The target is a Knr4/Smi1-like domain-containing protein from Saezia sanguinis.

Target sequence: MKMAISSICFALKTHLEAQDNPVDIAGKPLRALPVASPEVIDQCEHALGFALPPLLKAIYLNVANGSFGPGYGIGSAMGLVNLYRFCMEPDPAEPRDEWCPTWLAFCDWGCNVHSVIACAQADYPVFFYDPLSLLDNEEASLASIYKSSPKRPLAQWFEAWMAGTDFWQVGY

Starting minibinder sequence: GLSLEEQGKKLREAVKEYAGKLQVPERPVRYSFGLLDEAENTDDDKEKEKAFYIVRKIFRQAAYETEHLELLPYFR

The predicted pose of the binder on its target:
Amino acid sequence: MKMAISSICFALKTHLEAQDNPVDIAGKPLRALPVASPEVIDQCEHALGFALPPLLKAIYLNVANGSFGPGYGIGSAMGLVNLYRFCMEPDPAEPRDEWCPTWLAFCDWGCNVHSVIACAQADYPVFFYDPLSLLDNEEASLASIYKSSPKRPLAQWFEAWMAGTDFWQVGY
Amino acid sequence: GLSLEEQGKKLREAVKEYAGKLQVPERPVRYSFGLLDEAENTDDDKEKEKAFYIVRKIFRQAAYETEHLELLPYFR
Repeated sequence: MKMAISSICFALKTHLEAQDNPVDIAGKPLRALPVASPEVIDQCEHALGFALPPLLKAIYLNVANGSFGPGYGIGSAMGLVNLYRFCMEPDPAEPRDEWCPTWLAFCDWGCNVHSVIACAQADYPVFFYDPLSLLDNEEASLASIYKSSPKRPLAQWFEAWMAGTDFWQVGY
Repeated sequence: GLSLEEQGKKLREAVKEYAGKLQVPERPVRYSFGLLDEAENTDDDKEKEKAFYIVRKIFRQAAYETEHLELLPYFR
């Protein structure tokens, strides 16, 4: 089922208010951050060089500026900029690890595994990226990994999280 | 350049020294030491290089996220 952005934001607010002490996968408390200002969002998009997915932007402005969600949580808007800079860093030890400029890693699972949004696609598909996918297959490329990865639209990613999906177990 | 054994020793020391300052969570720190231990116990250079690559990426990510970019050379 596909929900409107405002409906997802309302459901997320309700979901976050029902959790007394949400925790990350290590058992440490997560505290959803106050909403971002429009100025912070403008800063984020300017630094990224592309617009945030409309749903994610609405979440930052109306629900929380990150620090909630599965794994170690969704990063704040400026935290995603820092993570994007890391992802875009050239790696001479693995030249094939060349980040697509419109991929936005947004949810941290530890050990360099992230949920990533392909922001150039209309439905904002989310996939897992694990650097071992390159290291374990000399013939792989980031394009081939993306093509073969299971994906779900960003809206459905949030719906699945709220429904209790164990993303780590299902692998996307 | 440094041998893979010397690289592993240097990397272990950097993990020990900087995990706290970089705010690396306990599980990724423990995972990093586990990878370094496996690297010490194998004769397979590709497995050593894979282990080092993953540990370096964990700590380089943390350096970006905490804005301690001056520490990047320790994880290169």

All structures and outcomes described here are computed predictions, not experimental measurements.

Trial 1 makes the change Q61M in helix 3 of the starting design, the first incumbent. Binder Q61 rests against target L83 and F86 and hydrogen-bonds to target D108, N112 and H114. Set against the incumbent, the variant shows far inferior predicted binding. M61 touches target L83, F86 and H114 but forms none of the hydrogen bonds. Methionine has a similar length to glutamine, so the missing amide is the likely cause.

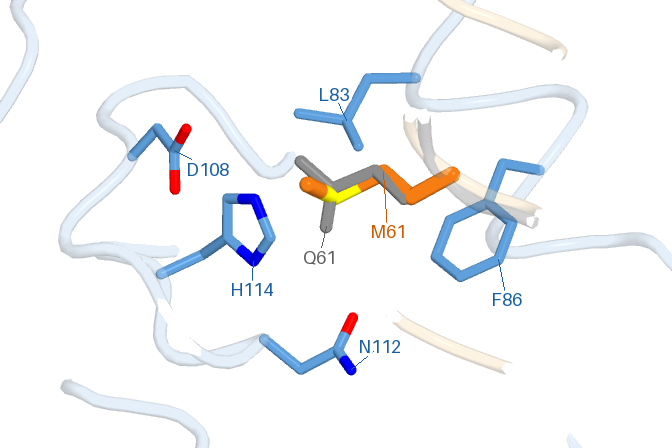
Q61M with target L83, F86, D108, N112 and H114, showing the old side chain in gray, the new one in orange and target residues in blue. Each close-up shows one of several predicted models, with close polar atoms joined by dashes; the text counts only contacts that most of the models share.

Trial 2 introduces K57M in helix 3. Binder K57 contacts target F86, N112 and P131, forms a salt bridge with D97 and makes a backbone hydrogen bond to N112. With this change, binding is expected to decrease sharply. M57 keeps the interactions with target F86 and N112 but loses P131 and D97, and binder P28, I54 and I58 also lose packing. A flexible, nonpolar side chain may be a poor match for a site edged by polar and acidic groups.

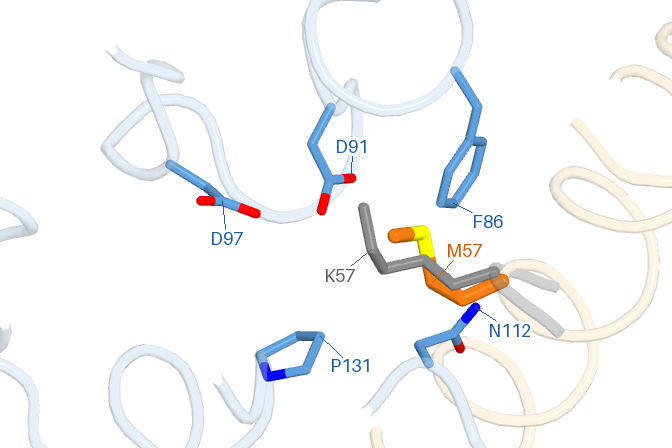
K57M with target F86, D91, D97, N112 and P131.

Trial 3 examines K46Q, at a helix 3 lysine that forms a salt bridge with target E138. Predicted binding is diminished. Q46 makes no lasting contact with the target, and the lost charge pairing probably accounts for the decline.

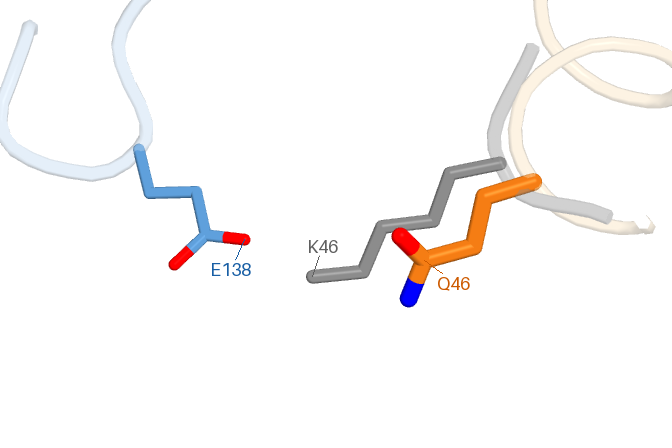
K46Q with target E138.

Trial 4 tests K57E, reversing the charge of the lysine that lies against target F86, N112 and P131 and pairs with D97. The change appears highly detrimental to modelled binding. The variant cannot be placed reliably on the target, so its contacts are unknown. Repulsion from target D91 and D97 is a plausible cause.

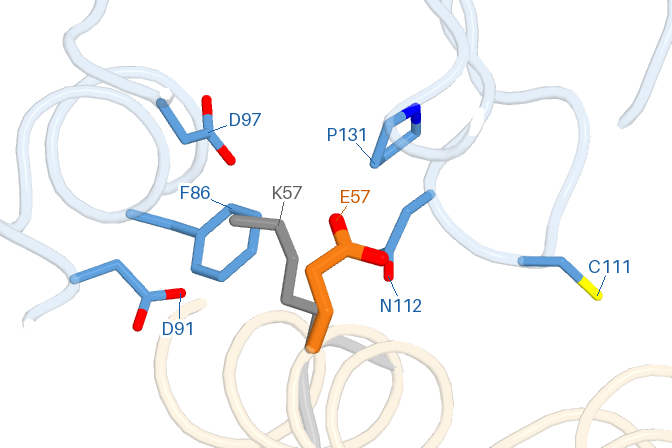
K57E, superimposed on the incumbent's pose, with target F86, D91, D97, C111, N112 and P131.

Trial 5 introduces P28M in helix 2, where the proline touches target C111. The binder bearing it is predicted to engage the target much less tightly than the incumbent does. M28 reaches target G110 and C111, and binder K57 gains a salt bridge with target D91. However, binder I54 and I58 lose their packing against target L135 and C111, respectively, and binder Q61 loses its hydrogen bond to target N112. The longer side chain may disturb the seating of helix 3.

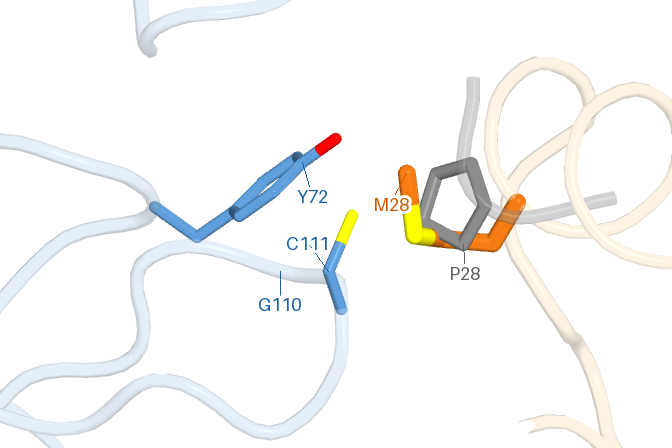
P28M with target Y72, G110 and C111.

Trial 6 makes the change K57Y, placing an aromatic ring where lysine meets target F86, D97, N112 and P131. In predicted binding, variant and incumbent are essentially indistinguishable. Y57 retains the packing against target F86, N112 and P131 without the salt bridge or backbone hydrogen bond. Binder R60 gains a salt bridge with target D91, while binder P25, P28 and Y31 lose contacts. A positive charge at 57 thus seems dispensable, and tyrosine may differ from methionine in reaching target P131 and carrying a polar tip. The change is not kept.

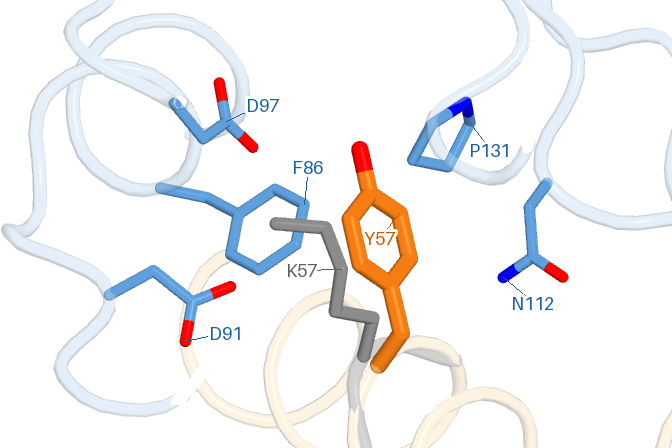
K57Y with target F86, D91, D97, N112 and P131.

Trial 7 tests Y64K in helix 3, where the tyrosine lies across target R85, F86 and E89. Binding is expected to fall far below that of the incumbent. No dependable bound arrangement emerges for the variant. Lysine could in principle pair with target E89, but it probably cannot replace the flat packing surface of the ring, and it may be repelled by target R85.

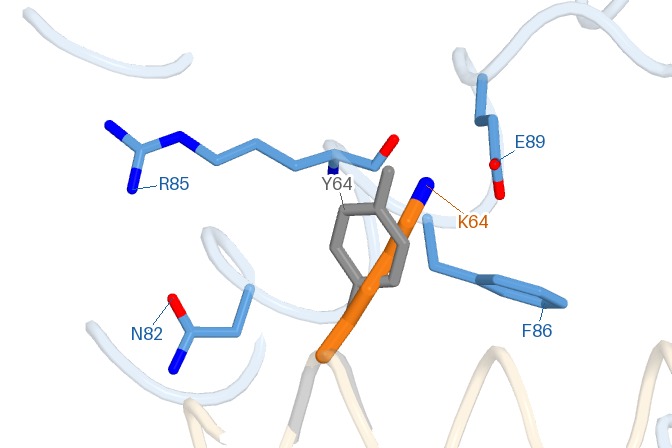
Y64K, superimposed on the incumbent's pose, with target N82, R85, F86 and E89.

Trial 8 examines Y31R, at a helix 2 tyrosine that touches target C111. Predicted binding is enhanced, and the variant becomes the incumbent. R31 still touches target C111 and forms no salt bridge. Nearby, binder R27 gains packing against target I25 and a backbone hydrogen bond to target Y72, and binder P28 also reaches Y72. Binder Y53 loses its hydrogen bond to target D97. The benefit may be indirect, arising from a closer fit of helix 2 against the target loops.

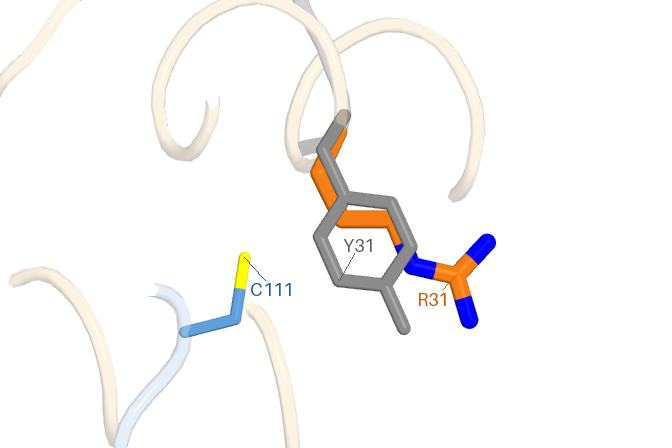
Y31R with target C111.

Trial 9 introduces E67Q in the loop after helix 3, where the glutamate touches and hydrogen-bonds to target N82. The change appears inconsequential for computed binding and is not adopted. Q67 preserves both interactions, suggesting that target N82 needs a hydrogen-bonding partner but not a charged one.

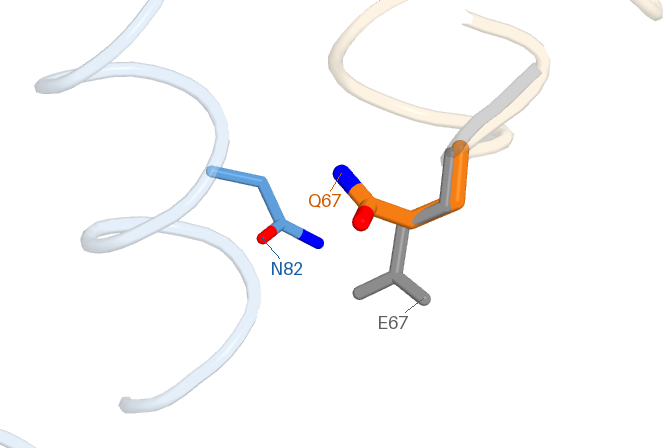
E67Q with target N82.

Trial 10 tests I54L in helix 3, where the incumbent's isoleucine contacts target L132. The binder bearing it is predicted to engage the target more tightly, and I54L joins Y31R in the incumbent. L54 contacts both L132 and L135 of the target. Leucine branches farther from the backbone than isoleucine, which probably lets the same nonpolar volume cover this hydrophobic patch better. Its greater preference for helices may also contribute.

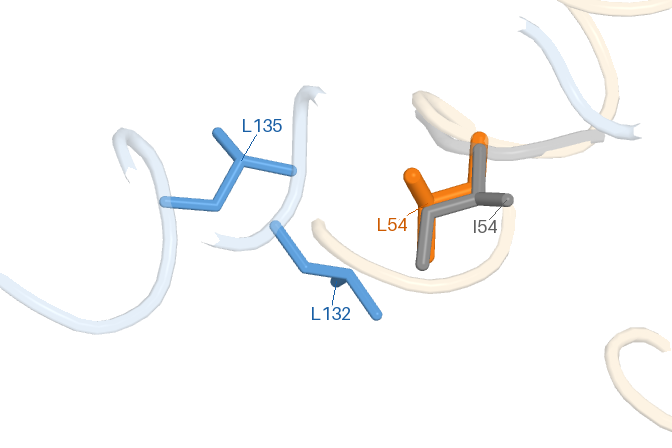
I54L with target L132 and L135.

Trial 11 makes the change R27L in helix 2. Binder R27 lies against target I25 and hydrogen-bonds to its backbone. Compared with the incumbent, the variant has about the same predicted binding, and R27 stays. L27 instead touches target A26 and Y72 and makes a backbone hydrogen bond to Y72. One set of loop contacts seems to be traded for another of similar value.

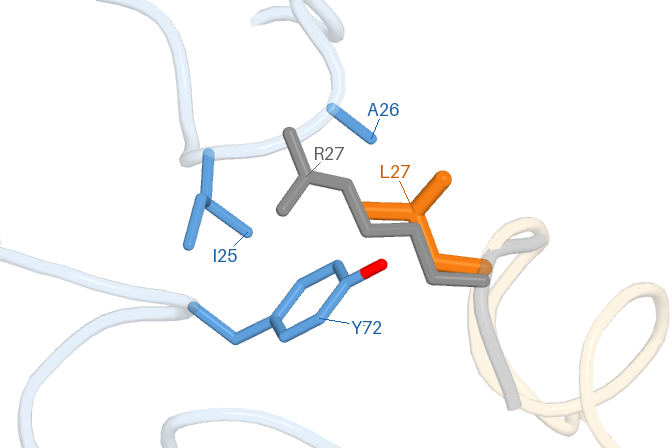
R27L with target I25, A26 and Y72.

Trial 12 introduces Y64W, enlarging the ring that rests on target R85, F86 and E89. Binding is expected to decrease greatly relative to the incumbent. W64 keeps these neighbors and adds a hydrogen bond to target E89. Binder K50 gains contact with target L135 and binder Q61 a hydrogen bond to target D108, while binder E67 loses packing against target N82. These contacts do not explain so large a loss, although the site may be sensitive to ring size or shape.

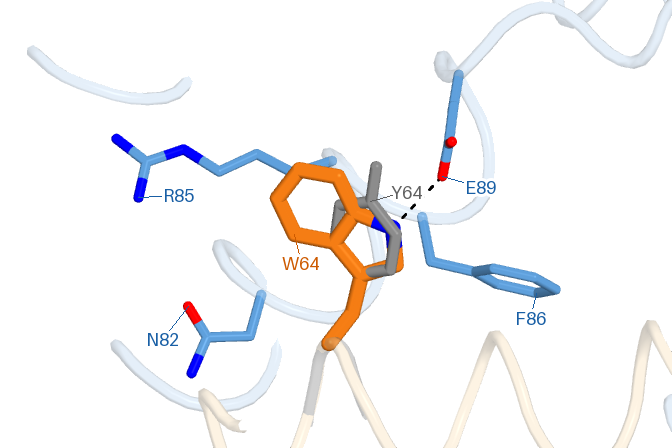
Y64W with target N82, R85, F86 and E89.

Trial 13 examines Q61N. In the incumbent, Q61 contacts target L83 and F86 and hydrogen-bonds to target N112 and H114. Modelled binding is severely diminished. N61 touches only target F86, and binder R27, K57 and I58 lose interactions, although binder K46 and K50 gain some. Asparagine keeps the amide but is a methylene shorter, which likely leaves it out of reach of its partners.

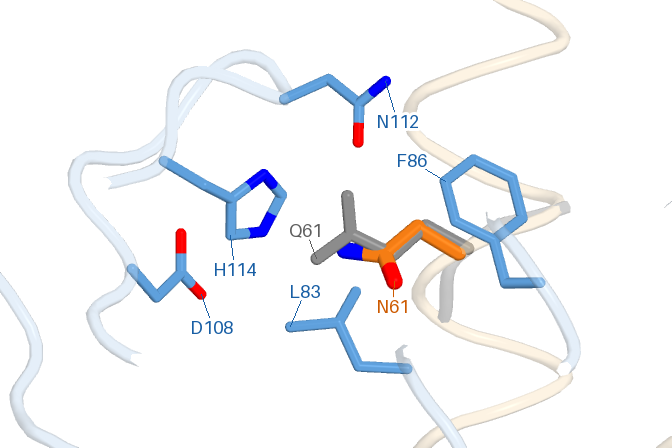
Q61N with target L83, F86, D108, N112 and H114.

Trial 14 tests E13R in helix 1, at a glutamate with no persistent target contact. The change appears to matter little for predicted binding and is not carried forward. R13 likewise has no stable partner on the target, so the charge reversal is probably too far from the interface to have an effect.

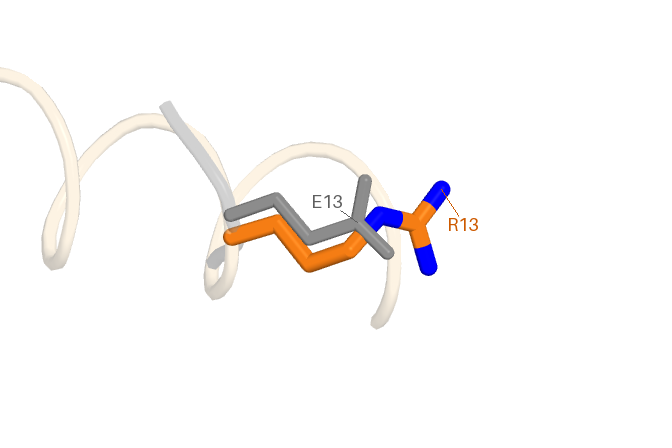
E13R, with no target residue near enough to be drawn.

Trial 15 introduces K57H. The incumbent's K57 contacts target F86, N112 and P131, with salt bridges to D91 and D97 and a backbone hydrogen bond to N112. The variant is predicted to engage the target about as tightly as the incumbent, which is retained. H57 loses the salt bridges but keeps the packing and hydrogen-bonds to target N112. Among other shifts, binder R31 also gains a hydrogen bond to target N112. As with tyrosine, a polar ring that still reaches target P131 seems an adequate substitute for lysine.

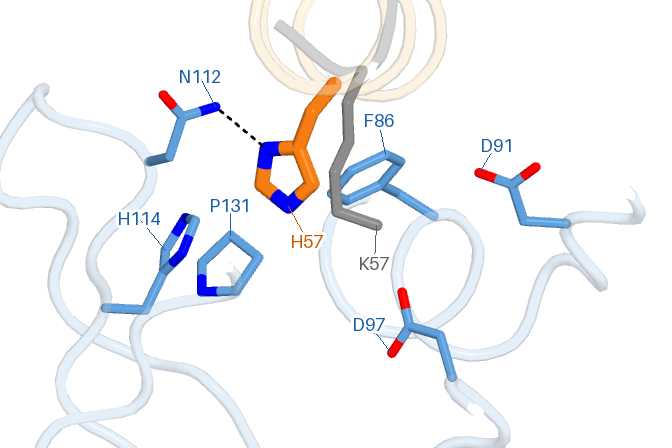
K57H with target F86, D91, D97, N112, H114 and P131.

Trial 16 makes the change P28D, at the helix 2 proline that now touches target Y72, G110 and C111. Set against the incumbent, the variant shows comparable computed binding and is not adopted. D28 loses target Y72 but stays against G110 and C111 and hydrogen-bonds to the C111 backbone. Together with P28M, this suggests that a compact side chain matters more here than the proline ring itself.

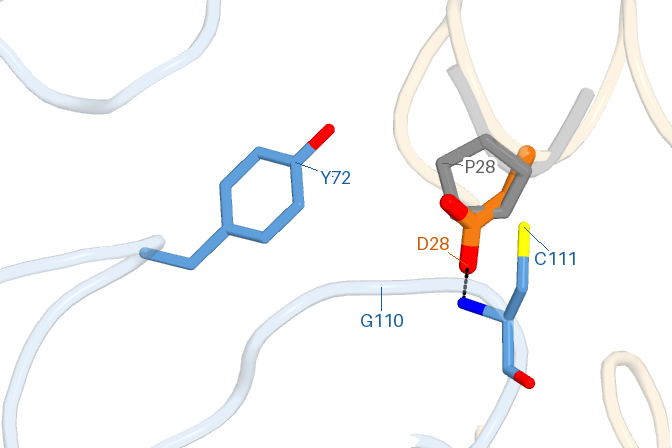
P28D with target Y72, G110 and C111.

Trial 17 tests Q61W, replacing the glutamine that sits on target L83 and F86 and hydrogen-bonds to N112 and H114. Binding is expected to drop steeply. W61 contacts target N82, L83 and F86 without forming hydrogen bonds, and binder E67 loses its hold on target N82. The bulky ring probably cannot satisfy the polar site and may also displace the neighboring binder loop.

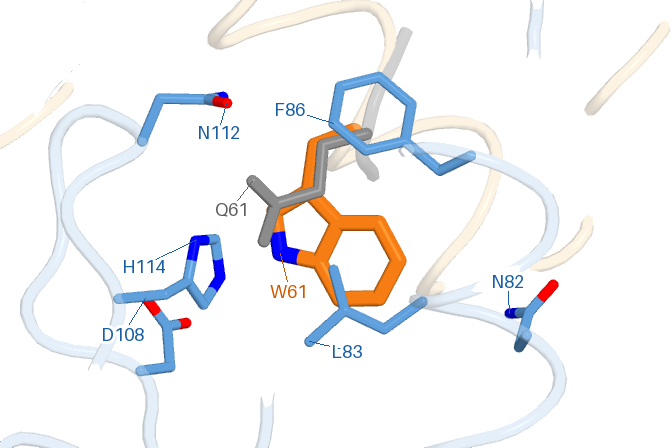
Q61W with target N82, L83, F86, D108, N112 and H114.

The best design overall is Y31R/I54L, which is predicted to bind better than the starting design and has a confidently modelled interface.

Final sequence: GLSLEEQGKKLREAVKEYAGKLQVPERPVRRSFGLLDEAENTDDDKEKEKAFYLVRKIFRQAAYETEHLELLPYFR

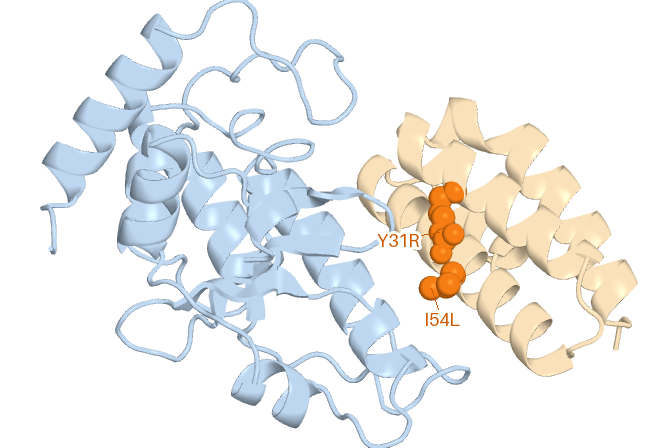
The final complex, with the target in pale blue, the binder in pale orange and the Y31R/I54L side chains as orange spheres.

The predictions favor a binder whose helix 3 carries the interface, with positions 57, 61 and 64 gathered around target F86. Position 61 favors glutamine, apparently because its amide reaches target N112 and H114, and methionine, asparagine and tryptophan are all costly. Position 64 favors tyrosine against target R85, F86 and E89, with neither lysine nor tryptophan a substitute. Position 57 accepts lysine, tyrosine or histidine, each of which has a polar group and spans target F86, N112 and P131, whereas methionine and glutamate should be avoided. At position 54, leucine is preferred to isoleucine against target L132 and L135. Lysine is preferred to glutamine at position 46 in the starting design, although its salt bridge with target E138 is not a steady feature of the final complex. Binder K50, Y53, I58 and R60 also contact the target but remain untested.

In helix 2, the predictions favor arginine over tyrosine at position 31, and a compact residue such as proline or aspartate, rather than methionine, at position 28 beside target G110 and C111. There is more latitude at binder positions 13, 27 and 67, where the changes tried leave predicted binding about level.